Editing a nanobody against a bacterial metallohydrolase

The surface this nanobody covers, on a metallohydrolase from Pseudomonadota, is made mostly of loops, bordered by a little helix and strand. It mixes aromatic rings, exposed backbone and charged side chains. Every structure and binding outcome described here is computed, not measured.

Target sequence: MQQLFPDLWQTAAQYPFGPAVTTHAYLWLRADGNVLFYNTGLAAELDAIERLGGVAWQYLSHRDEVAPSLADIRRRFGARLCCHALEAPFAGRISPVDVAFDAAHTPLANLDVIPTPGHTPGSTCYRIRSAHGPTYLFTGDTLFPDGAGWGTYVAAAQRDTLRQSLALLRDPAPDVVLSSAARDPDGYRRLTGPDWQRVLDEAIDSLR

Starting nanobody: EVQLVESGGGLVQAGGSLRLSCVASGITDGFKLAAWYRQPPGNERDWVATILDDEIYYADSVKGRFTVSRDNAKNTLYLQMNSLEPEDTATYYCWDMIDIIWGQGTLVTVSS

Here is the predicted structure of the unmutated complex.
């Protein structure tokens, strides 16, 4: 694991599609119990997570993050598995889903759940206002680093759905965007407010 | 509604060649991100190759022997397998990112 901020750690990369695409998970440290965003199958990363205080909640962004390690994380940490109701049947094949939500809400202090359908029907973003100052935006596969730029991946029939979802992310502007998959070794980007507005405008325009 | 159907598997002698096909039925975006995986008997599914836009990536074990291509007019993804070895024996699966779906698989058996 790598520490990105005082309260945010990144797992080592996995390469489920070969070297061009990385996947990462993120551990948000909290006094009342840590949150894991996305999933990791790496046993060494679960050992590191244990040393950082384990996992109270695991939030998936969508069904492509489902893997056998969901059961391992539940067994090892007692983590509650949370995802959108439309993704829950896929996760439920591997591990019980404790919370299947269907709307935007704030389940924990400073954590906003933002459904952003497009890539999958129940694709979801998560926004955190860190006590250390930064705003983190976990975009799953809704929007991701793609070389020097940004990418989306969505069926033609769902382009308008994704455009509407991206518009939900405009304000407040994040300081850091962290995707589940990326065409990038790091899997995240640090941004300024004006940069975010340009990133969203270009992504929305690319889906026309 | 989108389905993937693999074909072209069979029995082949070591050193031989096979061409696998993966045909998509229904509406698709032309295999913008798609992959081949294989599952050897009694083992886990392994990554073989990925096509991502115009870039193609191969596992080290198949580089130089396997070639991925696509024909978007036919909604078909191909895997050309040359210089086959007994270790290539597996059920081969195609996968497409657009609807996060798998095919049913096609068995390749390479005999010595």
């Amino acid at each position: 694991m790598q520490q990105l901020f005082p309260d945010l750690w990144q797992t080592a990369a996995q390469y489920p599609f070969g070297p061009a695409v990385t996947t990462h998970a993120y551990l948000w440290l909290r006094a009342d119990g840590n949150v894991l965003f996305y999933n990791t199958g790496l046993a060494a990363e679960l050992d590191a997570i244990e040393r950082l205080g384990g996992v109270a909640w695991q939030y998936l962004s969508h069904r492509d993050e489902v893997a056998p390690s969901l059961a391992d994380i539940r067994r090892r940490f007692g983590a509650r598995l949370c995802c959108h109701a439309l993704e829950a049947p896929f996760a439920g094949r591997i591990s019980p889903v404790d919370v299947a939500f269907d709307a935007a809400h704030t389940p924990l202090a400073n954590l906003d759940v933002i459904p952003t359908p497009g890539h999958t029907p129940g694709s979801t973003c998560y926004r955190i206002r860190s006590a250390h100052g930064p705003t983190y935006l976990f975009t799953g596969d809704t929007l991701f680093p793609d070389g020097a730029g940004w990418g989306t991946y969505v069926a033609a029939a769902q382009r308008d759905t994704l455009r509407q979802s991206l518009a939900l992310l405009r304000d407040p502007a994040p300081d850091v965007v962290l995707s589940s998959a990326a065409r990038d070794p790091d899997g995240y980007r640090r941004l300024t407010g004006p940069d975010w507005q340009r990133v969203l405008d270009e992504a929305i325009d690319s889906l026309r | 509604e989108v389905q993937l159907v693999e074909s072209g598997g069979g029995l082949v002698q070591a050193g031989g060649s096979l061409r696998l096909s993966c045909v998509a039925s229904g509406i698709t975006d032309g295999f913008k991100l798609a992959a081949w995986y294989r599952q050897p008997p009694g083992n886990e599914r392994d990554w073989v190759a990925t096509i991502l836009d115009d870039e193609i990536y191969y596992a080290d074990s198949v580089k130089g022997r396997f070639t991925v291509s696509r024909d978007n007019a036919k909604n078909t993804l191909y895997l050309q397998m040359n210089s086959l070895e007994p270790e290539d024996t597996a059920t081969y699966y195609c996968w497409d990112m657009i609807d996060i779906i798998w095919g049913q698989g096609t068995l390749v058996t390479v005999s010595s």

Numbering runs sequentially along each chain, not by an antibody scheme. At the start, the binder's Tyr37, Trp47, Thr50, Tyr57 and Trp95 meet the target loop from Pro16 to Ala20, and its Leu52 and Asp53 meet target Arg183. CDR1 touches target Tyr153, while CDR3 stretches from that tyrosine to target His119, Arg63 and Asp64. Each variant is made from, and compared with, the parent sequence, meaning the best design so far.

Would T50V with Y57L be a step backward for this binder? Result: yes, predicted binding worsens. In CDR2, Thr50 hydrogen-bonds to the backbone of target Phe17, and Tyr57 lies against target Pro19 and Ala20. Valine lacks the hydroxyl and leucine the flat ring. Either loss could matter, but the variant cannot be placed reliably on the target.

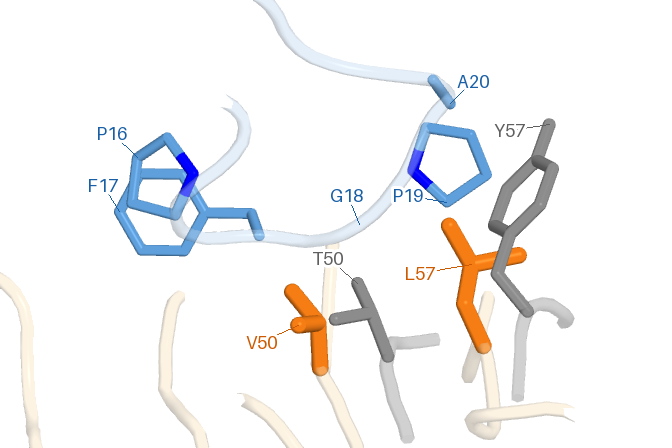
Binder edits Y57L and T50V beside target Pro16 to Ala20, with old side chains gray, new ones orange and target residues blue. Dashes in these pictures mark polar contacts in a single prediction; the text follows the consensus of the predictions, so the two can differ.

Does T50F weaken binding? Result: yes, it is predicted to. No dependable binding geometry emerges. Phenylalanine cannot make threonine's hydrogen bond to the target backbone, and its ring may be too large so close to the loop.

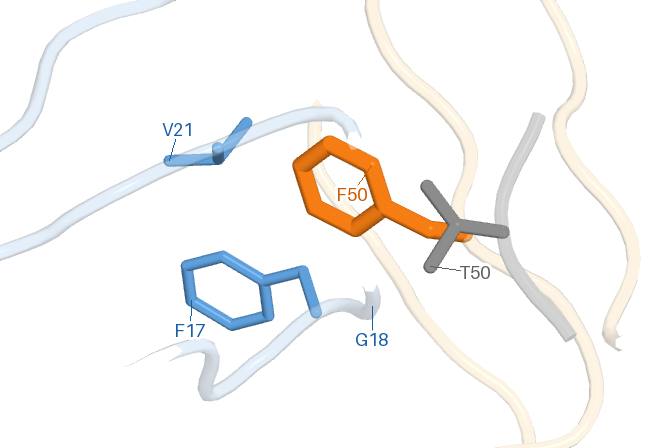
Binder edit T50F near target Phe17, Gly18 and Val21.

Could L33F boost affinity for the target? Result: yes, the predicted gain is large. Leu33 in CDR1 rests against target Tyr153 and bonds to it through the backbone. Phenylalanine keeps both interactions and also reaches target Phe17, while binder Asp29 gains a hydrogen bond to Tyr153. The larger ring probably fills the space between the target's aromatic side chains. L33F joins the parent sequence.

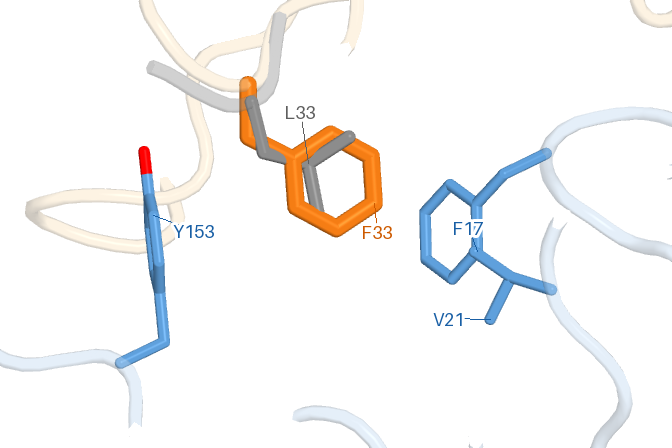
Binder edit L33F with target Phe17, Val21 and Tyr153.

Is binding lost with Y57S and I100Y? Result: yes, predicted binding declines sharply. Ser57 gives up tyrosine's contact with target Pro19 and Ala20 and only grazes Phe17. In CDR3, Tyr100 keeps isoleucine's contacts with target Arg63, Asp64 and His119, adds Thr120 and hydrogen-bonds to His119. Binder Asp29 loses its bond to target Tyr153. The added contacts evidently do not compensate, though the edits cannot be judged separately.

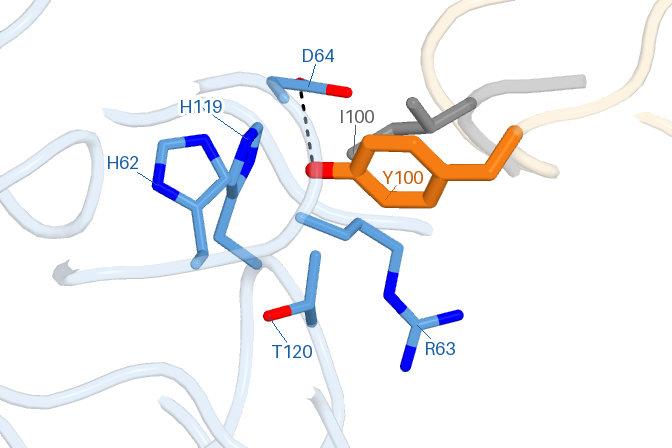
Binder edit I100Y with target His62, Arg63, Asp64, His119 and Thr120.

Would F33M with D53G set the binder back? Result: yes, modelled binding worsens. Met33 still touches target Tyr153 but loses the backbone bond and the ring's contact with Phe17, and binder Asp29 also lets go of Tyr153. Gly53 in CDR2 abandons the salt bridge to target Arg183, although binder Glu55 forms one instead. That substitute hints that the lost ring matters more, but neither edit is isolated.

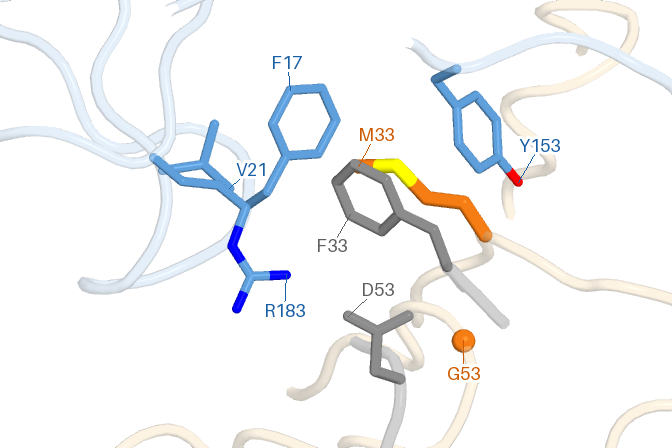
Binder edits F33M and D53G with target Phe17, Val21, Tyr153 and Arg183.

Do L52R and Y57D weaken binding? Result: yes, severely, according to the prediction. The variant finds no convincing position on the target. Leu52 in CDR2 normally leans on target Arg183, where another arginine could be repelled, and Asp57 puts a charge where a ring covered nonpolar Pro19 and Ala20 of the target.

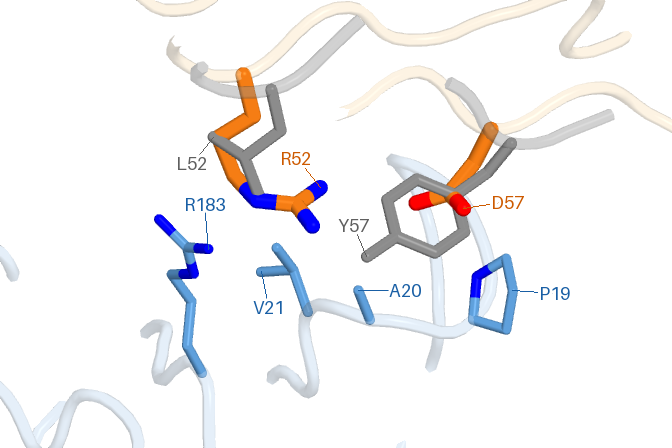
Binder edits L52R and Y57D near target Pro19, Ala20, Val21 and Arg183.

Could D53F with I100T raise affinity? Result: no, it likely reduces computed binding. Phe53 trades the salt bridge to target Arg183 for a glancing touch. Thr100, smaller and more polar than isoleucine, leaves target His119 and only brushes Arg63 and Asp64. The bond from binder Asp29 to target Tyr153 also goes, so several losses may contribute.

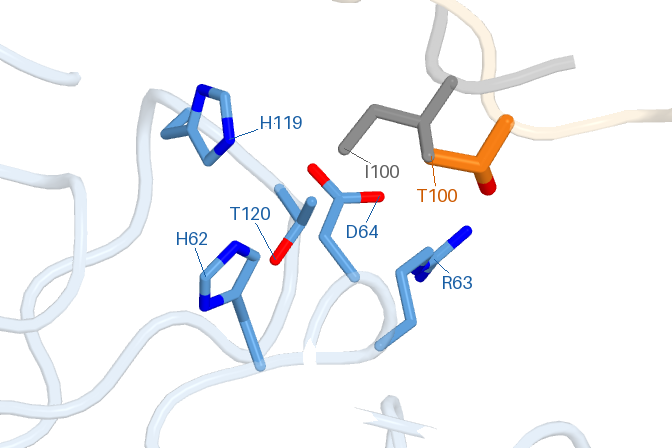
Binder edit I100T with target His62, Arg63, Asp64, His119 and Thr120.

Is binding lost with T50P and L52I? Result: yes, the predicted decline is steep. Pro50 sits against target Phe17 and Gly18 but cannot supply threonine's hydrogen bond. Ile52 makes only faint contact with target Arg183 and the loop. Binder Phe33 moves from target Phe17 to Arg183, and binder Trp47 leaves Phe17 to bond with the backbone of target Tyr15. The grip on the whole loop appears to slip.

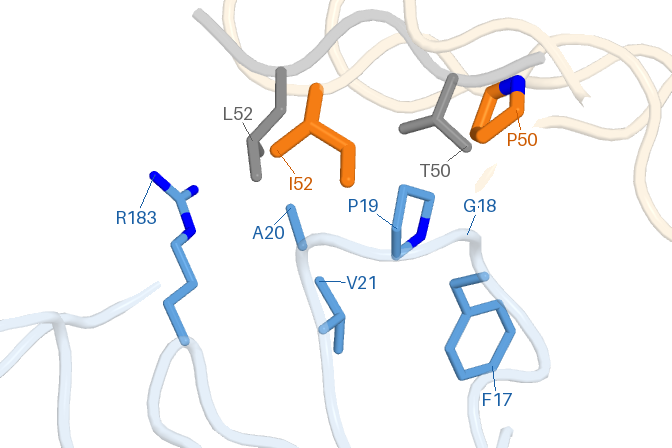
Binder edits L52I and T50P with target Phe17 to Val21 and Arg183.

Would M97N with I100V be a step backward? Result: no, the prediction is a step forward. Both CDR3 side chains shrink. Asn97 keeps methionine's contact with target Tyr153, Val100 keeps isoleucine's with target Arg63 and Asp64, and both draw back from His119. Compact residues may suit this polar region, but the contacts do not explain the gain. Both edits enter the parent sequence.

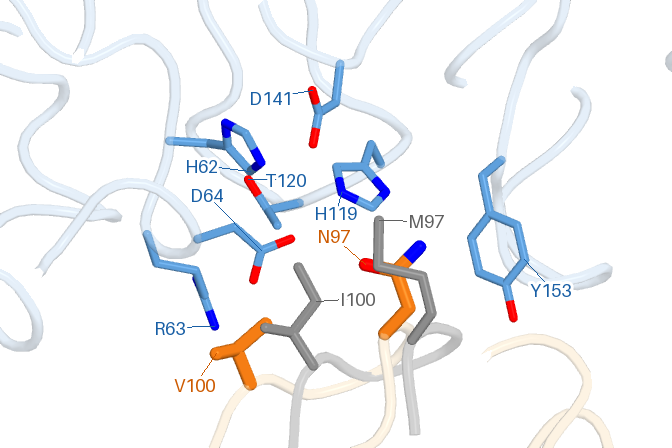
Binder edits I100V and M97N with target His62, Arg63, Asp64, His119, Thr120, Asp141 and Tyr153.

Does T50S weaken binding? Result: yes, the modelled loss is large. Serine preserves the hydrogen bond to the backbone of target Phe17, yet binder Leu52 shifts from target Arg183 to Val21. The hydroxyl alone is apparently not enough, and threonine's methyl group may help hold CDR2 in place.

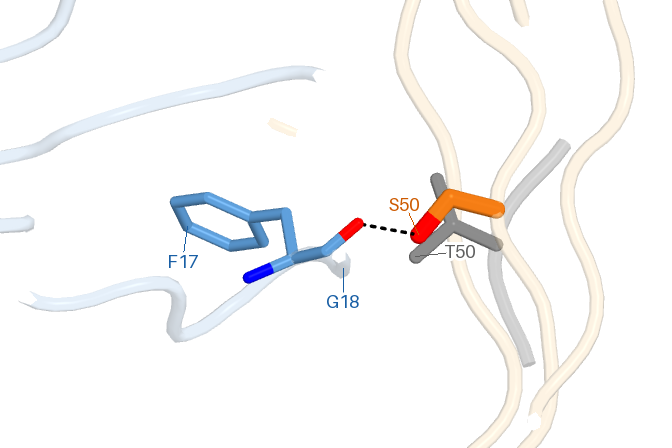
Binder edit T50S beside target Phe17 and Gly18.

Could T28I with D99E boost affinity? Result: yes, predicted binding improves. Position 28 in CDR1 has no lasting contact with the target before or after. In CDR3, Asp99 has none either, whereas Glu99 forms a backbone-to-backbone hydrogen bond with target His119. Since that bond does not use the side chain, the edits may work by adjusting loop shape, and neither can take sole credit. Both are carried into the parent sequence.

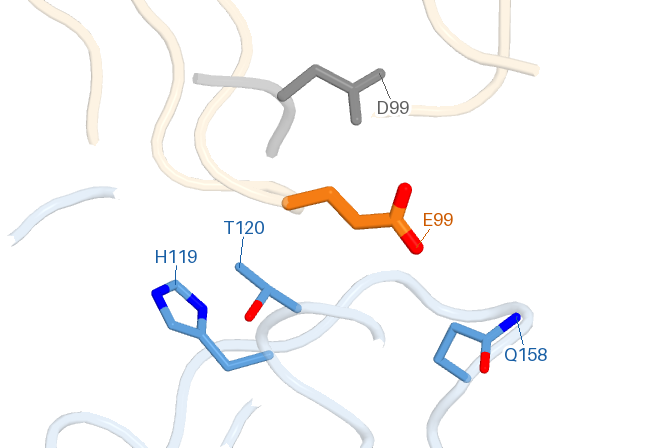
Binder edit D99E with target His119, Thr120 and Gln158.

Is binding lost with T50S and I98V? Result: yes, computed binding falls a long way. Ser50 again keeps its bond to target Phe17. Val98 in CDR3 retains isoleucine's contacts with target Val154 and Ala155 and adds Tyr153, so the contacts offer no explanation. T50S alone is already costly, which leaves the effect of I98V uncertain.

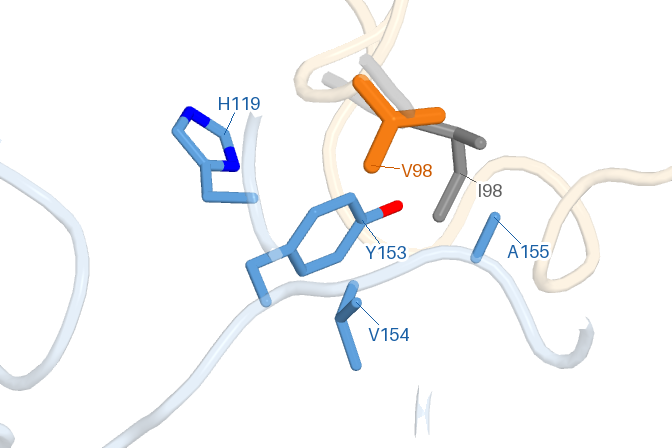
Binder edit I98V with target His119, Tyr153, Val154 and Ala155.

Would F33M with N97H move the binder backward? Result: yes, predicted binding becomes much worse. Phe33 by now touches target Phe17, Val21 and Tyr153, and methionine loses Val21, though it makes a backbone bond to Tyr153. His97 keeps asparagine's Tyr153 contact and hydrogen-bonds to target His119, which binder Val100 no longer touches. Binder Trp47 gains contact with target Pro19, but binder Lys32 nears the like charge of target Arg159. The missing ring, added bulk at 97 and repulsion could each contribute.

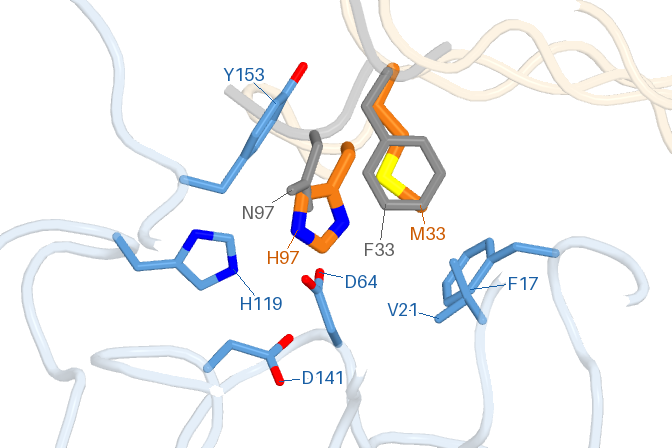
Binder edits F33M and N97H with target Phe17, Val21, Asp64, His119, Asp141 and Tyr153.

Does F33N weaken binding? Result: yes, the expected loss is severe. The complex can no longer be modelled with confidence. Small, polar asparagine is probably a poor filler for the hydrophobic space among target Phe17, Val21 and Tyr153.

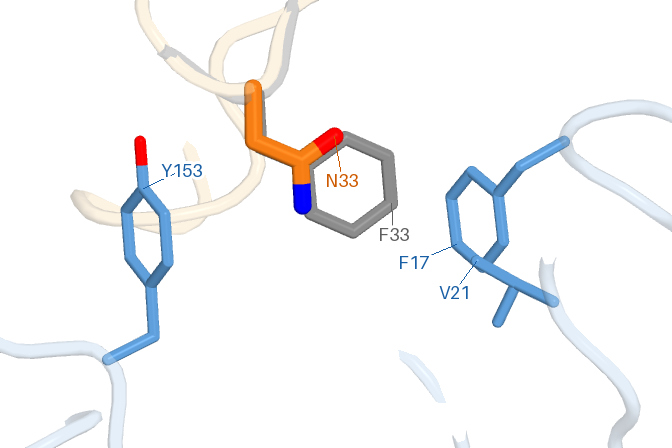
Binder edit F33N, laid onto the parent's pose, with target Phe17, Val21 and Tyr153.

Could F33Y with T50P improve affinity? Result: no, predicted binding drops greatly. The variant has no trustworthy placement. Tyrosine brings a hydroxyl to phenylalanine's largely nonpolar site, and proline removes Thr50's bond to target Phe17. Since the earlier proline variant also fares poorly, this says little about tyrosine alone.

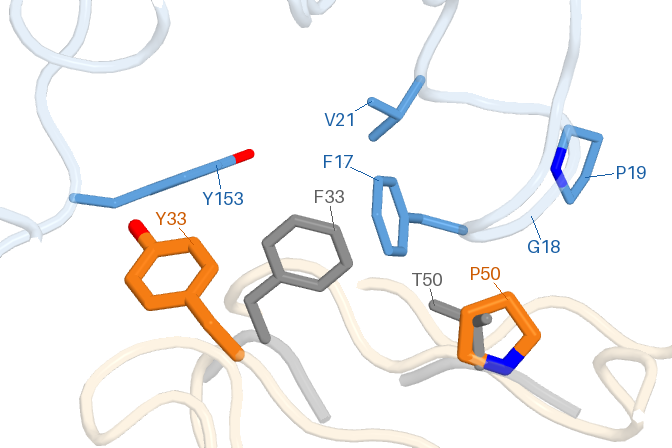
Binder edits F33Y and T50P near target Phe17, Gly18, Pro19, Val21 and Tyr153.

Is binding lost with L52K and D53N? Result: yes, modelled binding declines heavily. No clear docking arrangement is found. Lysine puts a positive charge where leucine lay against target Arg183, and asparagine removes the negative charge that paired with it. Together they plausibly turn attraction into repulsion.

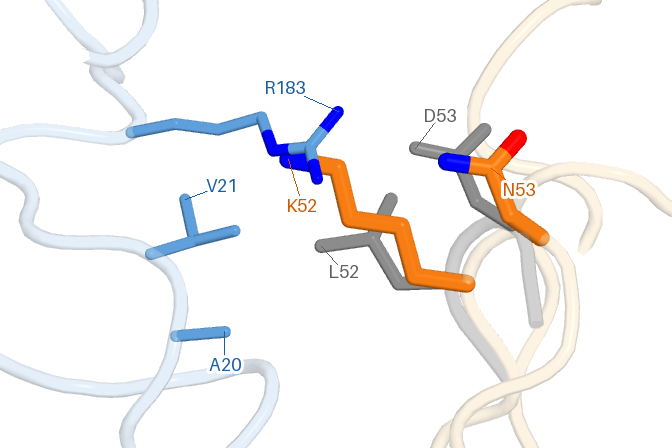
Binder edits L52K and D53N, laid onto the parent's pose, with target Ala20, Val21 and Arg183.

The best design overall carries T28I, L33F, M97N, D99E and I100V. It is predicted to bind far better than the starting nanobody, with a confidently modelled interface.

Final sequence: EVQLVESGGGLVQAGGSLRLSCVASGIIDGFKFAAWYRQPPGNERDWVATILDDEIYYADSVKGRFTVSRDNAKNTLYLQMNSLEPEDTATYYCWDNIEVIWGQGTLVTVSS

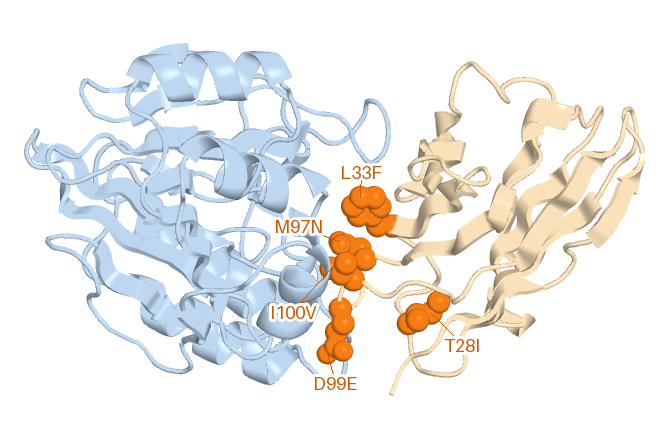
The whole final complex, with the target pale blue, the binder pale orange and side chains that differ from the start as orange spheres.

For this target, the predictions favor phenylalanine at binder position 33, among target Phe17, Val21 and Tyr153, and threonine at 50, bonded to the Phe17 backbone. These preferences have the firmest support, since single edits test them. Binder Tyr37, Trp47 and Trp95 also hold the target's Phe17 loop, though they are never varied.

Paired edits suggest keeping an aromatic ring at 57 over target Pro19 and Ala20, with leucine at 52 and an acidic residue at 53 facing target Arg183. In CDR3, the favored combination is a compact Asn97 at target Tyr153, a hydrophobic Ile98 at Val154 and Ala155, Glu99 bonded through its backbone to His119, and a small nonpolar Val100 by Arg63 and Asp64. The predictions argue against replacing Thr50, even with serine, against a small polar residue at 33, and against positive charge near target Arg183.